# Designing a minibinder against a DUF3617 family protein from Methylobacteriaceae

Target sequence: MLSSHGYSATITSLTGADTNSASMTGRVTREDAKEECERNSSNGEGLKPKALRACVEGTMKVEVGKSYGATADCAARSINASFGGRFMVQSDGAGSVRILDSKRQDLGGSTASGAPSIEDQFGKLCPATFERLKRKRT

Starting binder sequence: SDDILKRGLFQKRVPKQGDLDKVAKQVLDLLKKSGPDINIKEGTAFAIDDDDKPVLFFFVEYNGKASAKEVGKLIQKLLDKVLAQ

The predicted pose of the binder on its target:
């Protein structure tokens, strides 16, 4: 499975951290592709050098020219995720955060929901805000 | 949530046999016709003979309700069907 920008892509720019106009962009590098190819080979056998090179080249061929971006309004605790969608981030009152969709429904912690990736992106765009949210206790 | 764009890299080991690039492309074509829980936006598939241990690669960009694990299982099911022909 390809990860979101917080996993399989390298940030190439980040501006306005902790502001109402935080923005970042990234792209998949050959090292990102290699890590992904090696992770996927955990199903019993690793790829030998020829197959690993083919996996990396195949990944780069798909990813060439693609840019991934995310934006946030840190004061409003909103984020436009790199893979699409607008989300809200709030304290869970217990040392972490909740990710809410546009209908204000909690995504939960499943990787299939995208919540861990959104949390990582918000932490990069709004680092001081993110730490403040995690410290809130109820 | 259903609109979240996901990317998947799937590696499938297969017995050495005929034109495995054609097999990989046939599986991808069948996967593209799988709905509605898997909506393929973009995909590439090919095979490599890794020292007599062939592997098929599937690179897909998709949305829908299916998890990556479910997509991987469907790819395996379609692969088994294509190889049985």
């Amino acid at each position: 499975m390809l990860s979101s920008h917080g996993y399989s892509a390298t940030i190439t720019s980040l501006t306005g951290a902790d502001t109402n106009s935080a923005s970042m962009t990234g792209r998949v590098t050959r090292e990102d592709a290699k890590e992904e190819c090696e992770r996927n080979s955990s199903n019993g056998e690793g790829l030998k050098p020829k197959a690993l090179r083919a996996c990396v080249e195949g990944t780069m061929k798909v990813e060439v020219g693609k840019s991934y971006g995310a934006t946030a309004d840190c004061a409003a605790r909103s984020i436009n995720a790199s893979f699409g969608g607008r989300f809200m981030v709030q304290s869970d009152g217990a040392g972490s955060v909740r990710i809410l969709d546009s209908k204000r429904q909690d995504l939960g912690g499943s990787t299939a929901s995208g919540a861990p990736s959104i949390e990582d992106q918000f932490g990069k765009l709004c680092p001081a805000t993110f730490e403040r949210l995690k410290r809130k206790r109820t | 949530s259903d609109d979240i764009l996901k990317r998947g890299l799937f590696q499938k080991r297969v017995p050495k046999q005929g034109d495995l690039d054609k097999v990989a492309k046939q599986v991808l074509d069948l996967l593209k016709k799988s709905g509605p829980d898997i909506n393929i936006k973009e995909g590439t598939a090919f095979a490599i003979d890794d020292d007599d241990k062939p592997v098929l690669f599937f690179f897909v960009e998709y949305n829908g309700k299916a998890s990556a694990k479910e997509v991987g299982k469907l790819i395996q099911k379609l692969l088994d069907k294509v190889l049985a022909q």

All structures and binding outcomes here are computed predictions, not measurements.

## K6R/Q11M/F59I

Problem: The starting binder is the first reference, the design to beat. How does it fare with K6R/Q11M/F59I, in its first and third strands?

Solution: Predicted affinity is essentially unchanged, so the reference stays. Binder R6 gains a hydrogen bond to the backbone of target A112, while M11 loses glutamine's bond to the backbone of target C37. Binder I59 covers target G58, T59 and V62, as phenylalanine did.

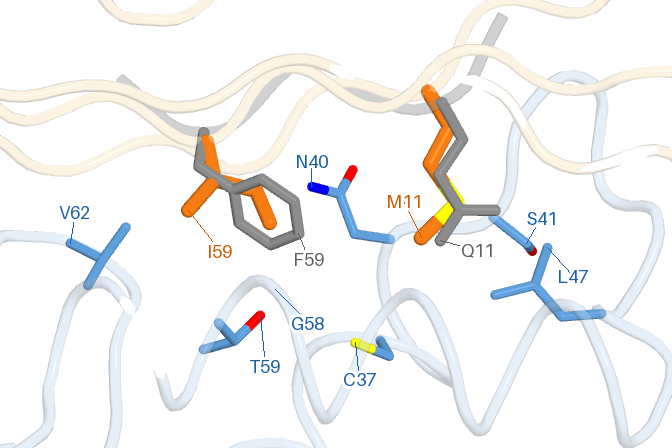
Q11M/F59I near target C37, L47, T59 and V62, with old side chains gray, new ones orange and target residues blue. Dashes in these pictures mark polar contacts in a single prediction; some don't hold up in repeat predictions, and the text doesn't count them.

## Q11P/K53Q/F59A

Problem: What follows from the strand substitutions Q11P/K53Q/F59A?

Solution: The mutant comes out far behind in the prediction and is dropped. It has no reliable bound structure. Proline suits strands poorly, glutamine cannot keep binder K53's salt bridge to target E45, and alanine offers little packing surface, so any could contribute.

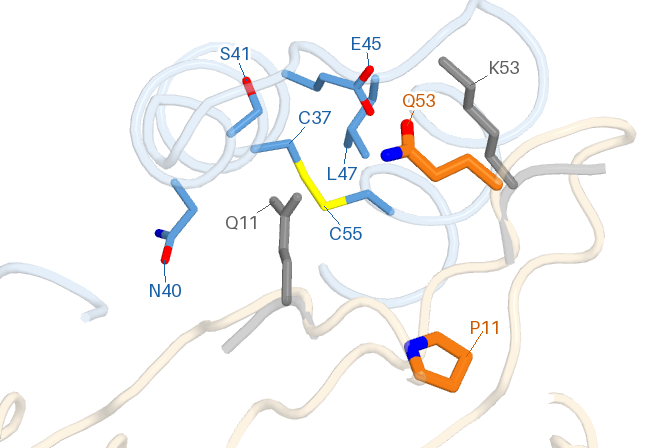
Q11P/K53Q overlaid on the reference pose, near target C37, E45 and L47.

## R7V/Q11M/F59S

Problem: Does R7V/Q11M/F59S, also in the strands, help or hurt?

Solution: It is predicted to impair binding severely and is discarded. The mutant cannot be placed on the target with confidence. Valine cannot reproduce binder R7's bonds to target E63 and Y68, and serine is a small, polar partner for target V62, but their effects cannot be separated.

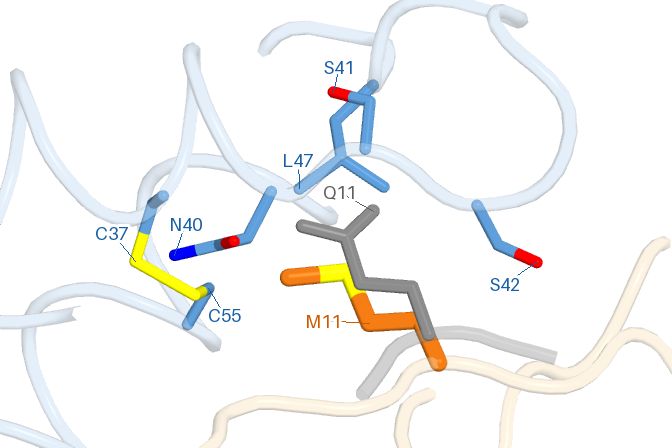
Q11M near target C37, N40 and L47.

## L5Y/Q11M

Problem: What does L5Y/Q11M do, pairing a loop substitution with one in the first strand?

Solution: Predicted affinity holds about level, and the reference stands. Binder L5 only grazed target F83, and tyrosine finds no lasting partner. Binder M11 rests against target C37, N40, L47 and C55, perhaps making up for its lost hydrogen bond with nonpolar contact.

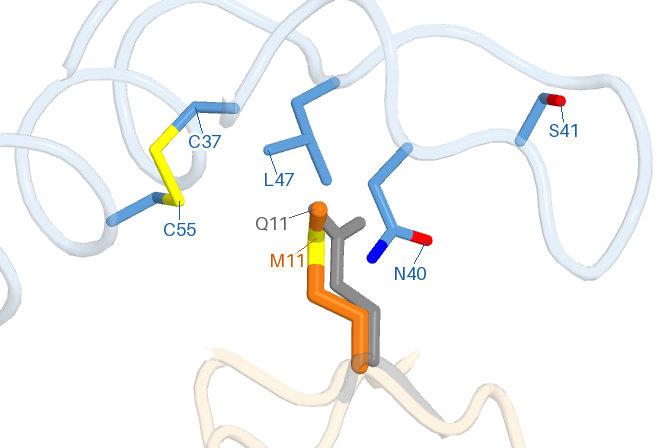
Q11M near target C37, N40, L47 and C55.

## F59I

Problem: How does F59I, in the third strand, fare alone?

Solution: Predicted affinity increases, and this mutant becomes the reference. Isoleucine meets the same target residues, G58, T59 and V62, so its contacts alone do not explain the gain. Its branched shape favors strands and may fit this helix face better. Elsewhere, binder E61 gains a salt bridge to target K66, and binder R13 settles against target S42 and E45.

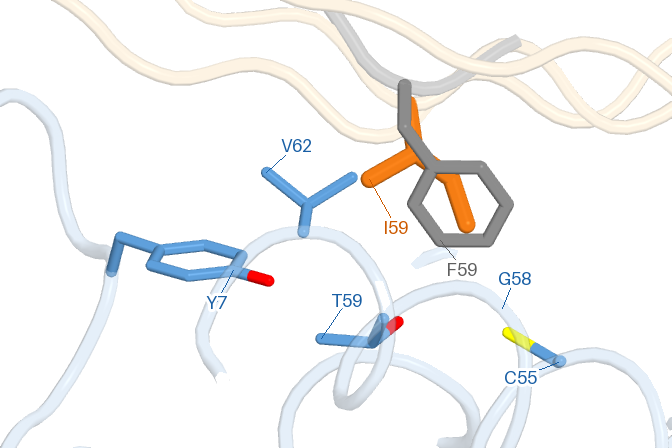
F59I near target G58, T59 and V62.

## R13N

Problem: What is the effect of R13N, a shorter, neutral side chain in the first strand?

Solution: Predicted affinity decreases sharply, and the substitution is rejected. Binder R13 formed a salt bridge with target E45 and a hydrogen bond to the backbone of target G46, whereas asparagine merely brushes target N43. Binder Q11 also loses backbone partners, suggesting that arginine's reach and charge secure this stretch.

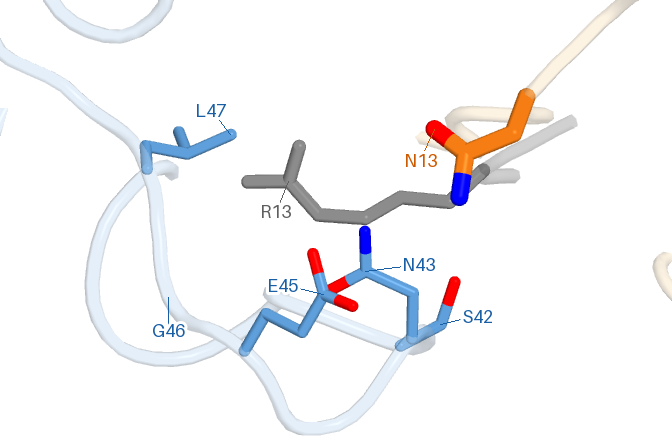
R13N near target N43, E45 and G46.

## R7M

Problem: How does R7M, long but uncharged, perform in the first strand?

Solution: The mutant comes out behind in the prediction and is set aside. Methionine lies against target Y7 and V62 but loses arginine's salt bridge to target E63 and hydrogen bond to target Y68. Those bonds apparently outweigh any repulsion between arginine and nearby target K66.

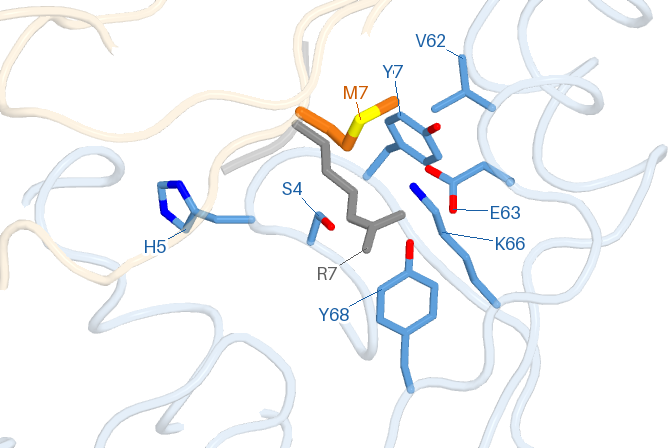
R7M near target Y7, E63, K66 and Y68.

## I59T

Problem: I59T keeps a branched side chain in the third strand. What happens?

Solution: A large loss of affinity is predicted, so isoleucine stays. It covered target G58, T59 and V62, while threonine hardly reaches V62. Binder L9 and Q11 lose packing too. Branching alone seems insufficient here without nonpolar bulk.

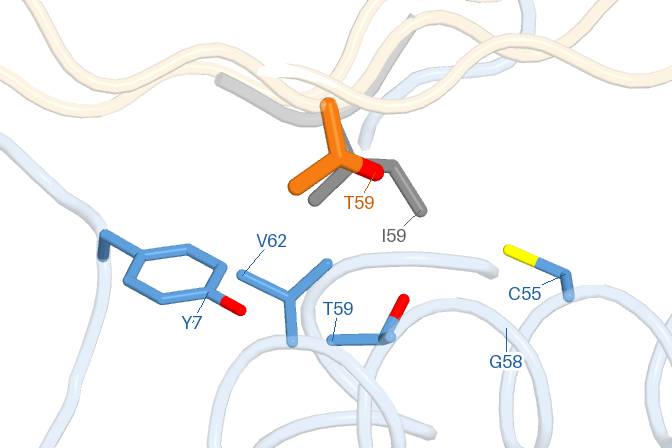
I59T near target G58, T59 and V62.

## K6G/R13K

Problem: Where does K6G/R13K, both in the first strand, leave the design?

Solution: It is predicted to impair binding and is not kept. Glycine gives up most of binder K6's contact with target H5. Binder K13 retains the salt bridge to target E45 but loses the hydrogen bond to target G46. Either loss may matter.

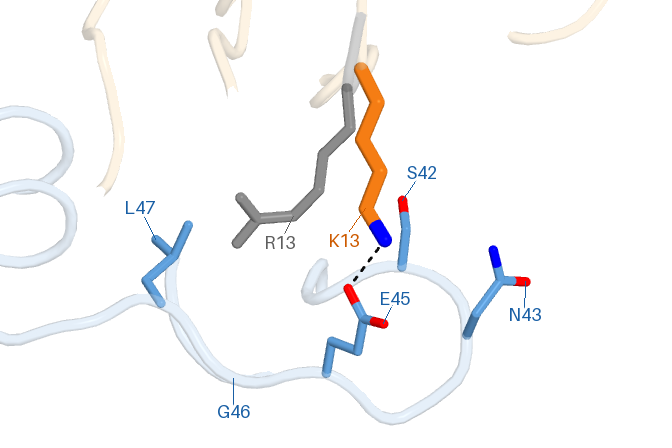
R13K near target S42, E45 and G46.

## G18A/F57V

Problem: What comes of G18A/F57V, in a loop and the third strand?

Solution: The mutant comes out ahead in the prediction and is the new reference. Neither new side chain holds a persistent target contact, although binder F57 had touched target L47 and C55. Binder I48 now meets both, while binder L9 loses several contacts. Removing the ring may let the sheet settle differently, but neither substitution is tested alone.

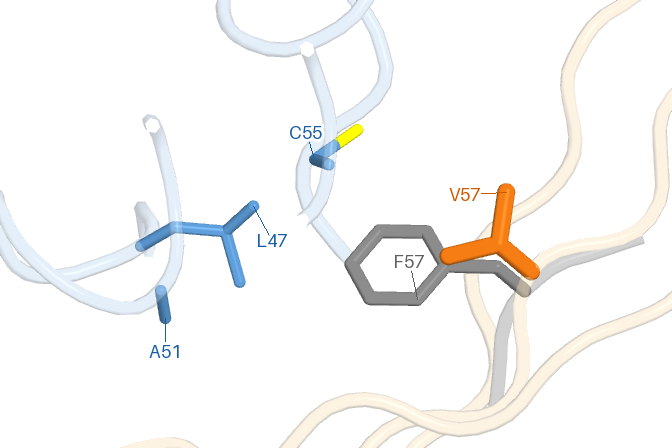
F57V near target L47, A51 and C55.

## R7N

Problem: What does R7N, polar but neutral, do in the first strand?

Solution: Predicted affinity decreases, leaving the reference in place. Asparagine touches target Y7 but loses the bonds to target E63 and Y68. Together with R7M, this suggests that the position needs both length and positive charge.

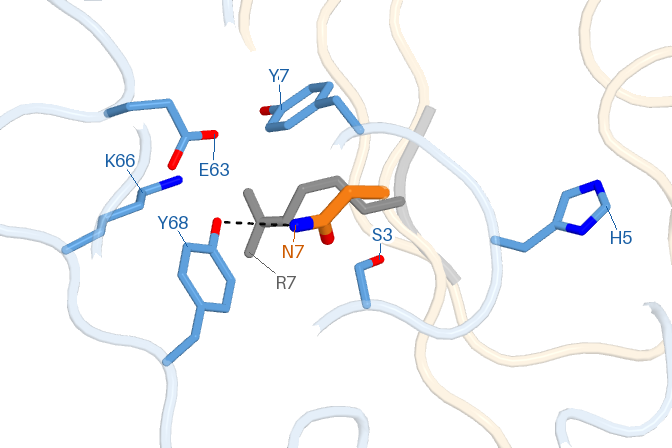
R7N near target Y7, E63 and Y68.

## K6R/Q11M/D21V

Problem: How does K6R/Q11M/D21V, spanning the first strand and first helix, compare?

Solution: The prediction is roughly a tie, so nothing carries forward. Binder R6 adds hydrogen bonds to target H5 and A112. Binder M11 gains contact with target C55 but gives up bonds to the target backbone at C37 and N40, which may offset this. Binder position 21 has no regular partner before or after.

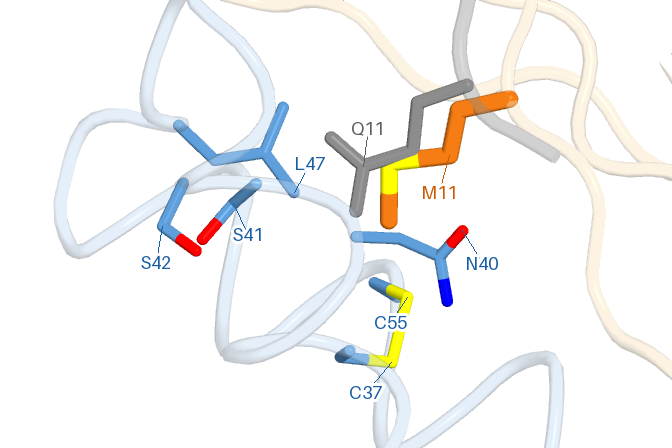
Q11M near target C37, N40, L47 and C55.

## L5I/K6R/D49E

Problem: What results from L5I/K6R/D49E, in the N-terminal loop and first two strands?

Solution: It is predicted to improve binding, and all three substitutions enter the reference. Binder I5 keeps a backbone hydrogen bond to target S4 and adds packing against target F83 and G84. Binder R6 bonds to the backbone of target A112, while E49, like aspartate, only skims target A51. Binder S1 and D3 gain contacts with target D101 and F87, respectively. A better-seated N-terminus is a plausible cause, though no single substitution can be credited.

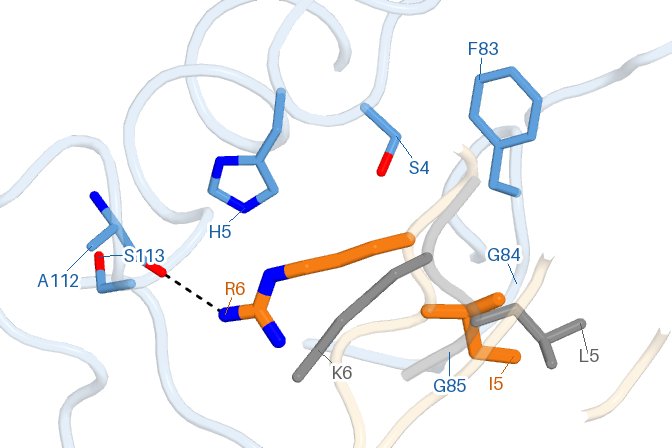
L5I/K6R near target S4, H5, F83, G84 and A112.

## R13K/I59A

Problem: How do the strand substitutions R13K/I59A fare together?

Solution: The mutant falls far behind in the prediction and is dropped. Binder K13 still pairs with target E45 but loses arginine's hydrogen bonds to the E45 and G46 backbone. Binder A59 keeps only target V62, losing Y7 and T59. Both losses probably contribute.

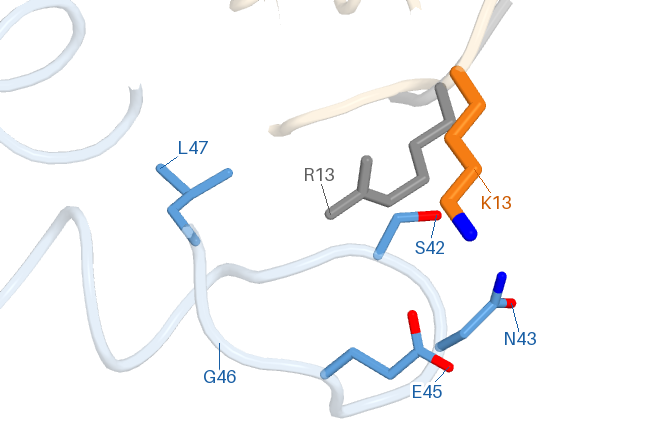
R13K near target E45 and G46.

## I4T/Q11M/R13K

Problem: What is the effect of I4T/Q11M/R13K, in the N-terminal loop and first strand?

Solution: Predicted affinity decreases steeply, and the reference remains. Binder I4 nestled among target F87, L107, G114 and I118, a largely nonpolar pocket that threonine leaves for target F83. Binder M11 loses the hydrogen bond to target C37, and K13 loses the salt bridge to target E45. The blame cannot be apportioned.

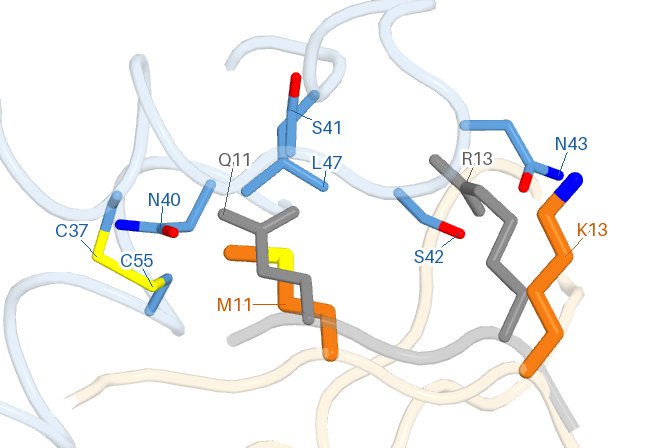
Q11M/R13K near target C37, S42 and L47.

## R7Y/D51W/E61W

Problem: What happens when R7Y/D51W/E61W puts aromatic rings in two strands and a loop?

Solution: Binding is predicted to suffer greatly, so the mutant is rejected. No dependable complex emerges. The substitutions remove the charges that paired binder R7 with target E63 and binder D51 with target K48. Binder E61 had little contact, though tryptophan's bulk there could also interfere.

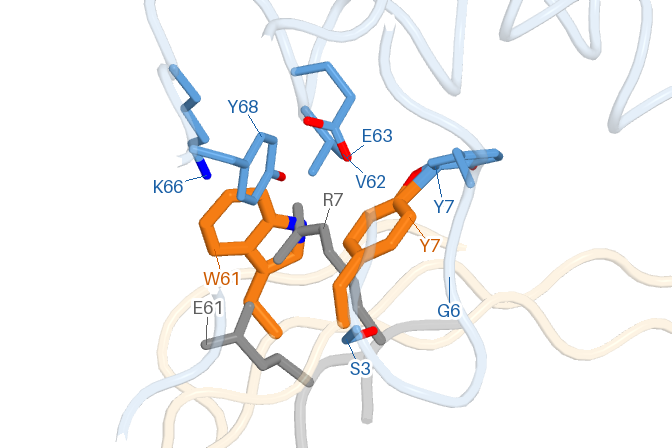
R7Y/E61W near target Y7, E63, K66 and Y68.

## L9Y

Problem: How does L9Y, a larger side chain in the first strand, perform?

Solution: Predicted affinity drops markedly, and leucine stays. Tyrosine keeps target E36 and exchanges target Y7 for N40 and T59. Binder S1 and D3 meanwhile lose contacts with target D101 and F87, suggesting that the ring shifts the binder out of position.

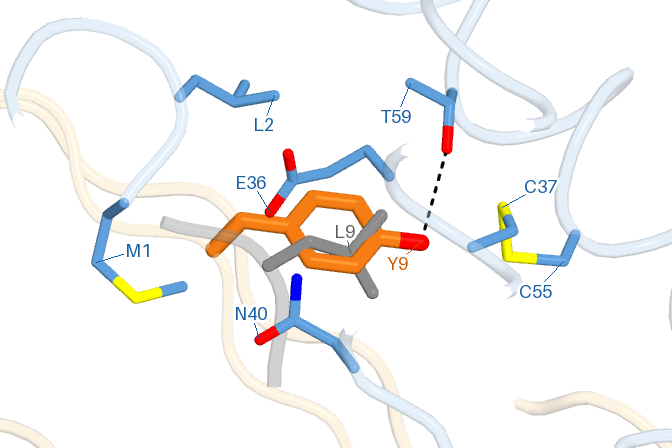
L9Y near target E36, N40 and T59.

## E42R/E49D

Problem: What does E42R/E49D do in the second strand?

Solution: The mutant comes out behind in the prediction and is not adopted. Binder E42 formed a salt bridge with target K66, whereas arginine, sharing lysine's charge, finds no stable partner. Binder position 49 scarcely meets target A51 either way. Charge reversal is the likelier cause, though it is not isolated.

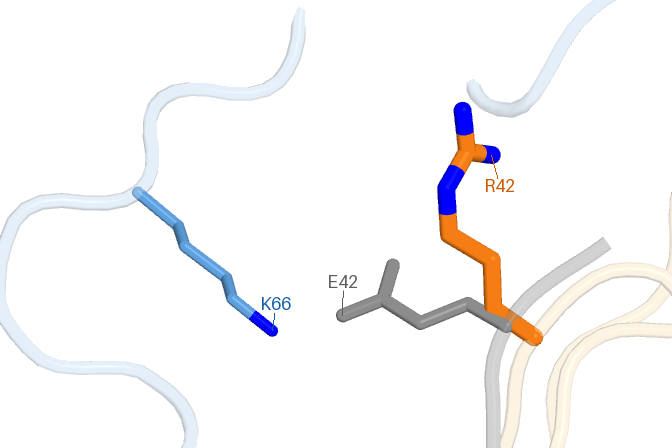
E42R near target K66.

## What this target wants from a binder

The best design carries L5I/K6R/G18A/D49E/F57V/F59I. It comes out far ahead of the start in the prediction, with a confidently modelled interface.

Final binder sequence: SDDIIRRGLFQKRVPKQADLDKVAKQVLDLLKKSGPDINIKEGTAFAIEDDDKPVLVFIVEYNGKASAKEVGKLIQKLLDKVLAQ

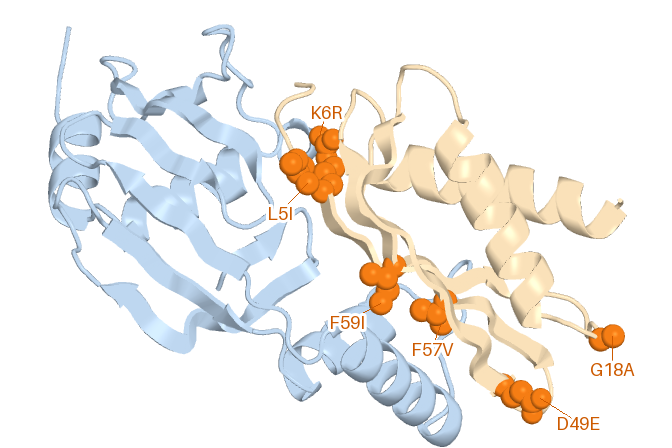
The final complex, with the target pale blue, the binder pale orange and side chains that differ from the start as orange spheres.

The predictions favor a binder sheet with nonpolar side chains against the target's helix. Binder position 59 does best with isoleucine, facing target Y7, T59 and V62, and position 9 prefers leucine to tyrosine. Binder F46 and I48 extend this surface, though neither is varied.

Around that surface, the predictions favor arginine at binder position 7, for target E63 and Y68, and at 13, for target E45 and the adjoining backbone. Methionine appears tolerated in place of binder Q11, without evident benefit. Evidence from combined substitutions also supports nonpolar I4 and I5 near target F87 and F83, R6 beside target A112, a smaller residue at binder position 57, and acidic E42 and D51 opposite target K66 and K48.

The predictions argue against small or polar residues at binder position 59, tyrosine at 9, and neutral replacements at 7 or 13. Even lysine at 13, tried only in combinations, never recovers arginine's hydrogen bonds to the target backbone.